The target is 2-amino-4-hydroxy-6-hydroxymethyldihydropteridine pyrophosphokinase from Donghicola.

Target sequence: MKKYNQVIFSIGGNQEQEVSKNIELQLKVANLFSRSHVFPTAVSKFYLTPAFPAGIGADFVNCAISAMTPLDPSDVLQLCHQIEAEFGRKRIVRWGERVIDIDLISFNDRVLPDMVAYCNWRDLSLEEQRVKAPEHLILPHPRVQDRAFVLVPLLDIAPEWVHPVLKRSARELLNDLPPEEVDSVRAIEGSRVVNYPEPV

Starting nanobody, numbered sequentially along the chain: QVQLVESGGGLVQAGGSLRLSCVVSGSSFRYSDMGWYRQAPGKQRELVAAIVSVGITDYVDSVKGRFTISKDNAKKTVYLQMNSLKPEDTADYFCNLEQSGLWGVEVWGQGTQVTVSS

A model of the two together, with the target as the first chain:
Amino acid sequence: MKKYNQVIFSIGGNQEQEVSKNIELQLKVANLFSRSHVFPTAVSKFYLTPAFPAGIGADFVNCAISAMTPLDPSDVLQLCHQIEAEFGRKRIVRWGERVIDIDLISFNDRVLPDMVAYCNWRDLSLEEQRVKAPEHLILPHPRVQDRAFVLVPLLDIAPEWVHPVLKRSARELLNDLPPEEVDSVRAIEGSRVVNYPEPV
Amino acid sequence: QVQLVESGGGLVQAGGSLRLSCVVSGSSFRYSDMGWYRQAPGKQRELVAAIVSVGITDYVDSVKGRFTISKDNAKKTVYLQMNSLKPEDTADYFCNLEQSGLWGVEVWGQGTQVTVSS
């Protein structure tokens, strides 16, 4: 019998001119996942979120993807980076066109590499976060509870998800964020959740 | 914290070669994308070459076939081998480290000057 792991991804892209193109690229991520043994179960609605800092660059397009996979966490992360590289391959030649970022949010209820290391990365100050990069895969992603543009799409596809360290639901985490930040994450008109059958 | 230190710049005759090095300290190379940028006087900084965490490389058209970006994970060092240098390659060269998405890390080195005389 095949053993499947449950994974959640956050997808984002900064697009100045073509929101619809960014949506197409993010849906292609789901297709590339399925070809590489990461089987999507749902894709959230697509959201527009403001660039940070305000007035610098274009808005972002964000979604969340839930999936099931027989792969290990490191293999999943490597796949994410390979897909990002494929979409970013023309970045140098085509200045200003934003590529897709794929962040691994959770892998089952795993805390990686261990609780102490996870907490150290979670508890970094904002200033430290800008200049420190991890040496190992850190899961769940230690920024998830701080980002409305992650939590809002996440609720579309995994409303029952509970943070394995904080022991709080995605809804509870979202309620802790400033209302202005949450309200700035706006669903794109006509966007709908897409559901997929689970793999057998 | 992540620090980047460039070296290897200098004065070279047209047609010559230089190898730039960027040593990364204070963090992992493994999950980071690295790039070399350059800035000529009065011009905007431009990406010259990139090597992403999975090892895929890319170059701006003006340096393809002449420049090679590479990395040594054990030494946490990114190199830019610059061959067949032209006066137009004269600039300050900067190393950049990024982890995109939710990490949002972006770090720059102080730069190293490359001057190509005719």

All structures and outcomes described here are computed predictions, and none has been tested experimentally.

## Mutant 1

Changing glutamate 98 to aspartate and glycine 101 to leucine, both in CDR3, is expected to weaken binding greatly. In the starting design, Glu98 has no stable partner and Gly101 grazes the target's Asp101 and Asp103. The mutant cannot be placed reliably, perhaps because leucine crowds a turn that needs glycine. The starting design remains the current lead.

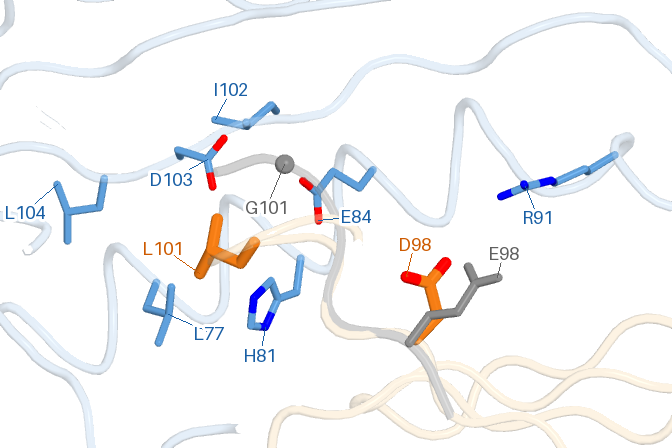
Glycine 101 to leucine and glutamate 98 to aspartate, overlaid on the earlier pose near target Arg91 and Asp103, with old side chains gray, new ones orange and target residues blue. Throughout, dashed lines are the polar contacts of just the one model drawn; the description keeps to bonds found in a majority of the models.

## Mutant 2

Computed for alanine 50 to histidine (CDR2) with leucine 102 to methionine (CDR3): much weaker binding. Ala50 only brushes target Ile92, whereas Leu102 nestles against target Asp103, His141, Phe149 and Val150 and hydrogen-bonds to Asp103 through its backbone. No dependable pose emerges, although flexible methionine may fill this site less snugly than branched leucine.

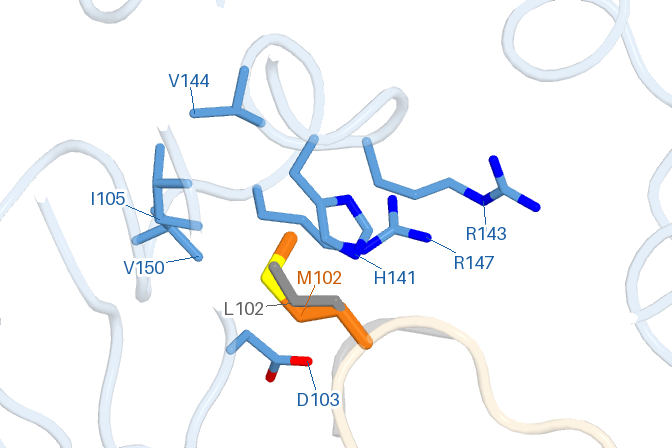
Leucine 102 to methionine, with target Asp103, His141, Arg143 and Val150.

## Mutant 3

For serine 28 to histidine (CDR1) and valine 105 to aspartate (CDR3), the predicted consequence is that binding worsens sharply. Ser28 rests against target Glu135, and Val105 against target Arg130, Val131 and Ala133. The mutant's orientation is uncertain, but placing a carboxylate against the nonpolar parts of these residues would plausibly be costly.

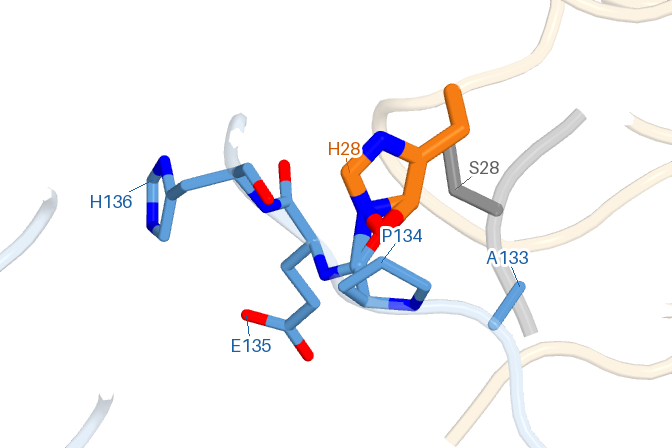
Serine 28 to histidine, beside target Ala133 to His136.

## Mutant 4

Mutating glutamate 98 to arginine and glutamine 99 to glycine is expected to weaken binding. Glycine removes the side chain that meets target Ala133, while arginine reverses a charge facing an arginine-rich surface. Either could matter, and no trustworthy pose is available to distinguish them.

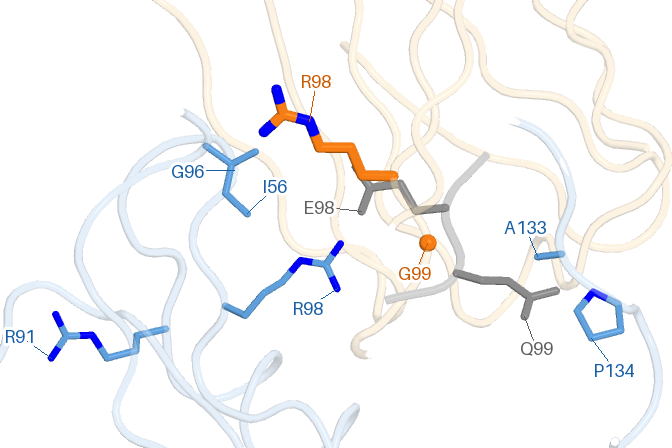
Glutamate 98 to arginine and glutamine 99 to glycine, with target Arg91, Arg98 and Ala133.

## Mutant 5

Computed for serine 27 to alanine (CDR1) with serine 53 to aspartate (CDR2): far weaker binding. Ser27 hydrogen-bonds to the backbone of target Ala133, and Ser53 lies at the edge of target His81. The new complex is poorly defined, but alanine necessarily gives up the hydroxyl behind that bond.

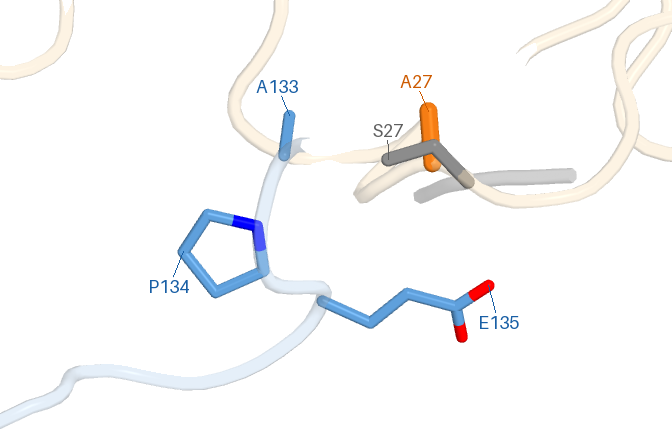
Serine 27 to alanine, near target Ala133, Pro134 and Glu135.

## Mutant 6

With aspartate 58 to phenylalanine (CDR2) and serine 100 to isoleucine (CDR3), predicted binding worsens greatly. In the current lead, Asp58 contacts target Ile92 and Ser100 hydrogen-bonds to target Asp101. The mutant has no convincing placement; isoleucine may leave that target carboxylate covered but without its partner.

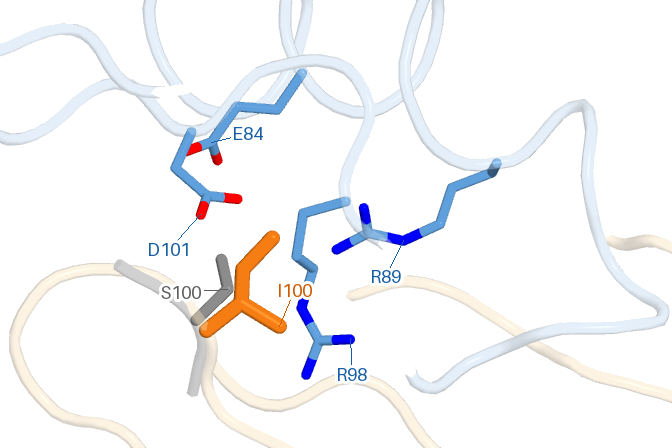
Serine 100 to isoleucine, among target Glu84, Arg89, Arg98 and Asp101.

## Mutant 7

The pairing of serine 27 to aspartate and leucine 102 to isoleucine is expected to weaken binding. Asp27 trades the hydrogen bond to target Ala133 for contact with Trp121 and a salt bridge to Lys132, but approaches the like charge of Glu135. Ile102 keeps most of leucine's contacts and reaches target Arg143 and Arg147, while losing Phe149.

Elsewhere, the backbone of binder residues 28 to 30 gains hydrogen bonds to target Glu135, but binder Val2 loses its backbone pairing with target Val131, and binder Trp103 leaves target Ile138. The new polar contacts apparently fail to offset the losses and the repulsion.

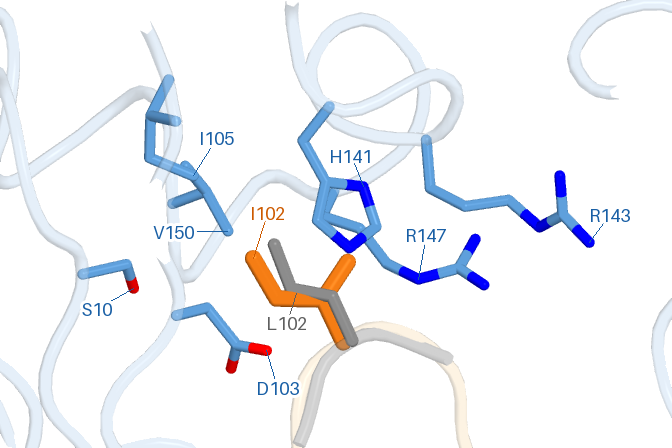
Leucine 102 to isoleucine, with target Asp103, His141, Arg143, Arg147 and Val150.

## Mutant 8

Computed for serine 28 to leucine with valine 107 to leucine (CDR3): much weaker binding. Ser28 touches target Glu135, while Val107 skims target Arg130 and Val131. Both side chains grow, so crowding is possible, but the pose is too uncertain to show it.

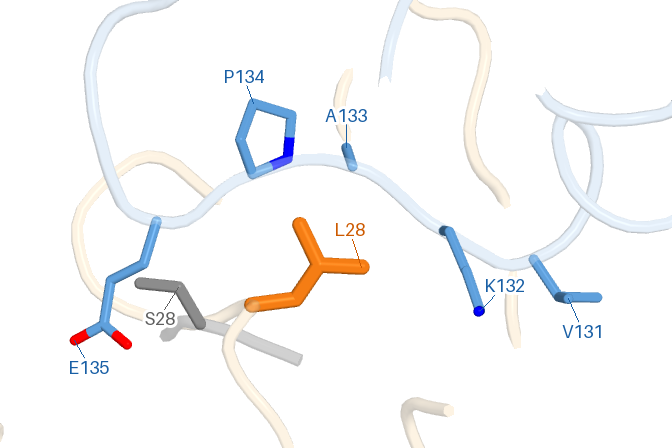
Serine 28 to leucine, alongside target Val131 to Glu135.

## Mutant 9

For valine 54 to glycine (CDR2) and valine 105 to tyrosine, the prediction is that binding worsens markedly. Glycine deletes the side chain lying against target helix residues His81 and Gln82, and tyrosine may be too large for the space beside target Val131. No reliable complex is obtained.

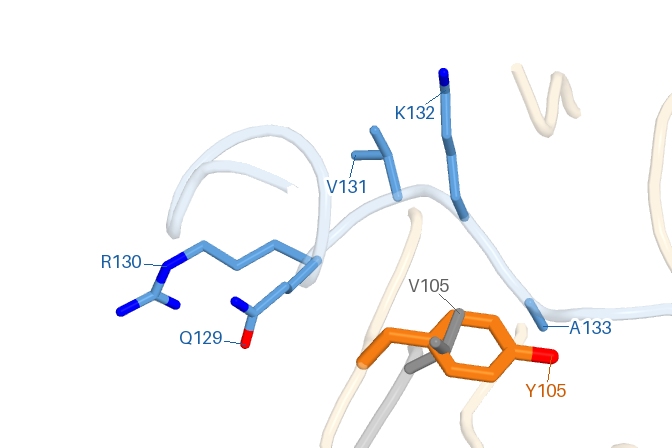
Valine 105 to tyrosine, next to target Gln129 to Ala133.

## Mutant 10

Changing arginine 30 to histidine (CDR1) and valine 107 to threonine is expected to weaken binding. The original residues make marginal contacts, Arg30 with target Glu135 and Val107 with target Arg130 and Val131, and neither replacement holds a steady one. Binder Val105 also slips from Arg130. The changes are modest, though polar threonine may suit this edge less well than valine.

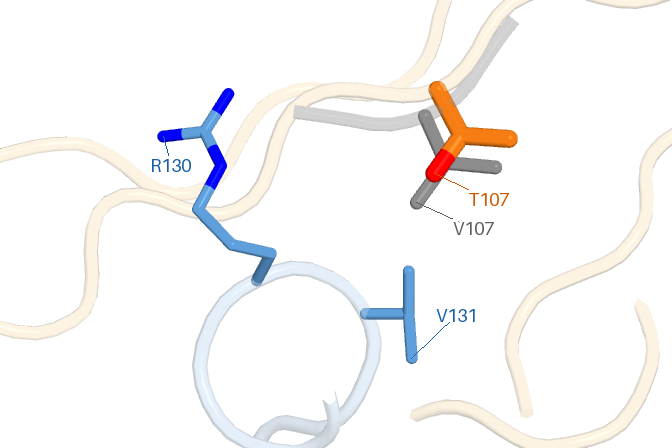
Valine 107 to threonine, near target Arg130 and Val131.

## Mutant 11

Computed for alanine 50 to aspartate with glutamine 99 to isoleucine: tighter binding. Ile99 keeps glutamine's contact with target Ala133, and its hydrocarbon side chain may better match that methyl group. Asp50 has no steady partner, however, and binder Val105 loses target Arg130, so the contacts leave the gain largely unexplained. This mutant becomes the current lead.

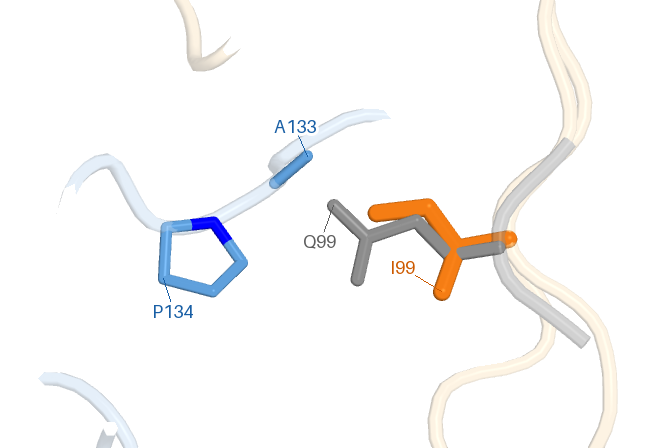
Glutamine 99 to isoleucine, beside target Ala133 and Pro134.

## Mutant 12

With arginine 30 to phenylalanine and isoleucine 56 to tyrosine (CDR2), predicted binding improves. Arg30 has no lasting contact, whereas Phe30 settles against target Leu77, Glu135, His136 and Leu137. The neighboring binder Tyr31 gains contacts with target Pro134 and Leu137 and a hydrogen bond to the Ile138 backbone. Tyr56 lies against target Ala85, which isoleucine only grazed. Broader burial of nonpolar surface is a likely explanation, and both mutations join the current lead.

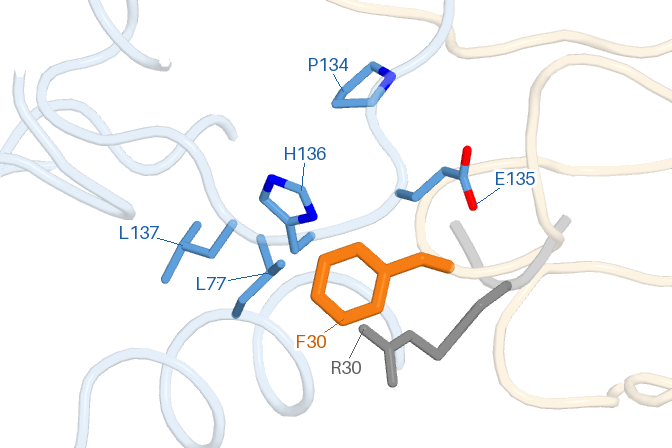
Arginine 30 to phenylalanine, with target Leu77 and Pro134 to Leu137.

## Mutant 13

Mutating glycine 26 to alanine (CDR1) and aspartate 58 to lysine is expected to weaken binding. Ala26, like glycine, scarcely reaches target Ala133 and Glu135, but the adjacent Ser27 loses its hydrogen bond to Ala133. Lys58 exchanges a faint contact with target Trp95 for faint ones with Arg89, Ile92 and Glu97. Although binder Tyr56 gains Arg89, the lost bond or the added positive charge may outweigh this.

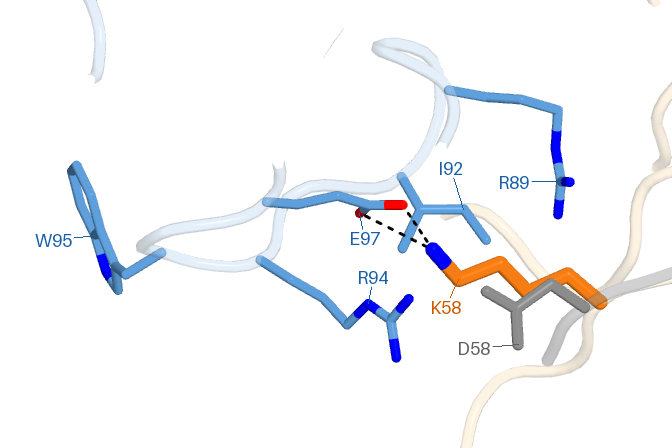
Aspartate 58 to lysine, near target Arg89, Ile92, Trp95 and Glu97.

## Mutant 14

Computed for glycine 35 to leucine (CDR1) with valine 52 to threonine (CDR2): tighter binding. Leu35 reaches target Arg89, where glycine offered no stable contact. Thr52 sits against target Ala85, whereas valine only brushed Ala85 and Arg98. Together they probably improve the fit, and both are carried into the current lead.

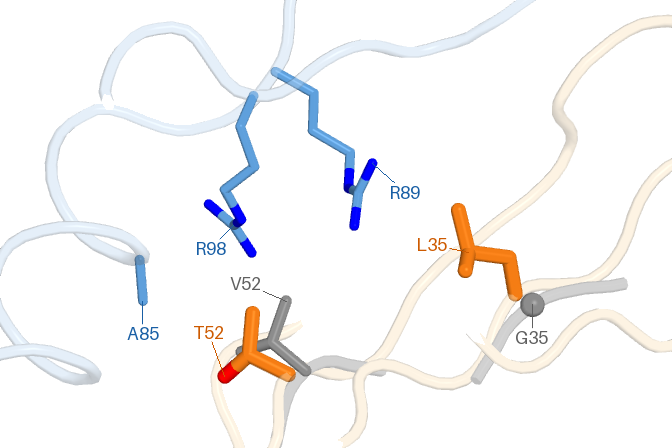
Valine 52 to threonine and glycine 35 to leucine, with target Ala85, Arg89 and Arg98.

## Mutant 15

When phenylalanine 30 to arginine and aspartate 50 to alanine restore the starting residues, predicted binding worsens greatly. Arg30 abandons the target's Leu77 and Leu137 patch. In the current lead Asp50 now forms a salt bridge with target Arg89, which Ala50 replaces with a contact to Trp95.

Binder Leu35 and Leu47 also gain target Trp95, and Leu47 gains Ile92, but binder Ser27 loses Ala133 and Tyr31 loses Leu137. The result supports Phe30 and Asp50 as a pair without separating their contributions.

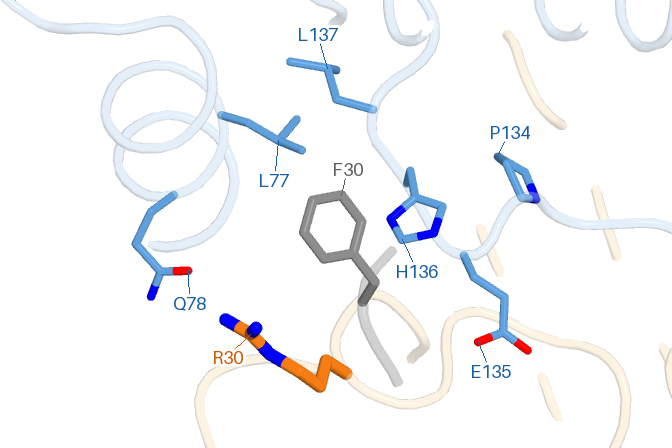
Phenylalanine 30 to arginine, with target Leu77, Glu135, His136 and Leu137.

## Mutant 16

Changing valine 105 to asparagine and valine 107 to phenylalanine is expected to weaken binding greatly. Asn105 swaps packing against target Val131 and Lys132 for hydrogen bonds to the backbone of Gln129 and Lys132. Phe107 extends beyond Val131 to Arg130 and Ala133.

Binder Val2 and Tyr31 gain contacts with target Ala133 and His136, respectively, but binder Ser27 again loses Ala133, and binder Lys76 loses its salt bridge to target Glu135. The altered CDR3 may displace its neighbors at a cost exceeding these gains.

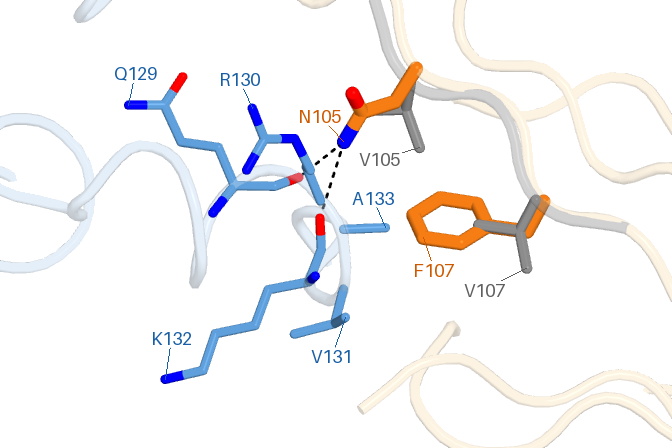
Valine 105 to asparagine and valine 107 to phenylalanine, along target Gln129 to Ala133.

## The resulting design

Mutant 14 is the best overall, with a confidently modelled interface and far stronger predicted binding than the start. It carries Phe30, Leu35, Asp50, Thr52, Tyr56 and Ile99.

Final sequence: QVQLVESGGGLVQAGGSLRLSCVVSGSSFFYSDMLWYRQAPGKQRELVADITSVGYTDYVDSVKGRFTISKDNAKKTVYLQMNSLKPEDTADYFCNLEISGLWGVEVWGQGTQVTVSS

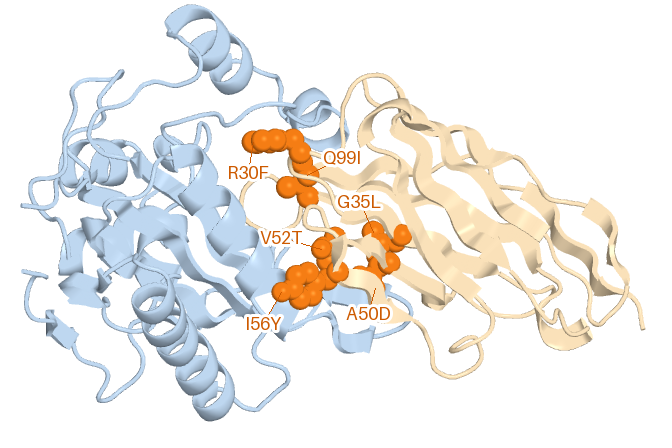
The final complex, with the target pale blue, the binder pale orange and side chains that differ from the start as orange spheres.

## What the predictions favor

Because the mutations come in pairs, individual preferences remain inferences. The predictions favor a hydrophobic CDR3 tip, with Leu102 against target Phe149 and Val150 and the unvaried Trp103 among target Trp121, Pro134, Ile138 and His141. Ser100 and Gly101 supply hydrogen bonds to target Asp101. Along the target's Val131 to Ala133 stretch, aliphatic residues suit binder positions 99, 105 and 107, with Ser27 bonding to the target backbone.

Aromatic Phe30 and Tyr31 cover the target's Leu77 and Leu137 patch, while Thr52, Val54 and Tyr56 line its helix from His81 to Glu86. Target Arg89 favors acidic partners, here binder Asp33, Asp50 and Glu98, with Leu35 alongside.

The predictions argue against adding positive charge near Arg89, enlarging binder residues 26, 28 or 101, and replacing Ser27, Ser100 or Leu102. They likewise disfavor polar or bulkier substitutes for Val105 and Val107, even when these bring new contacts.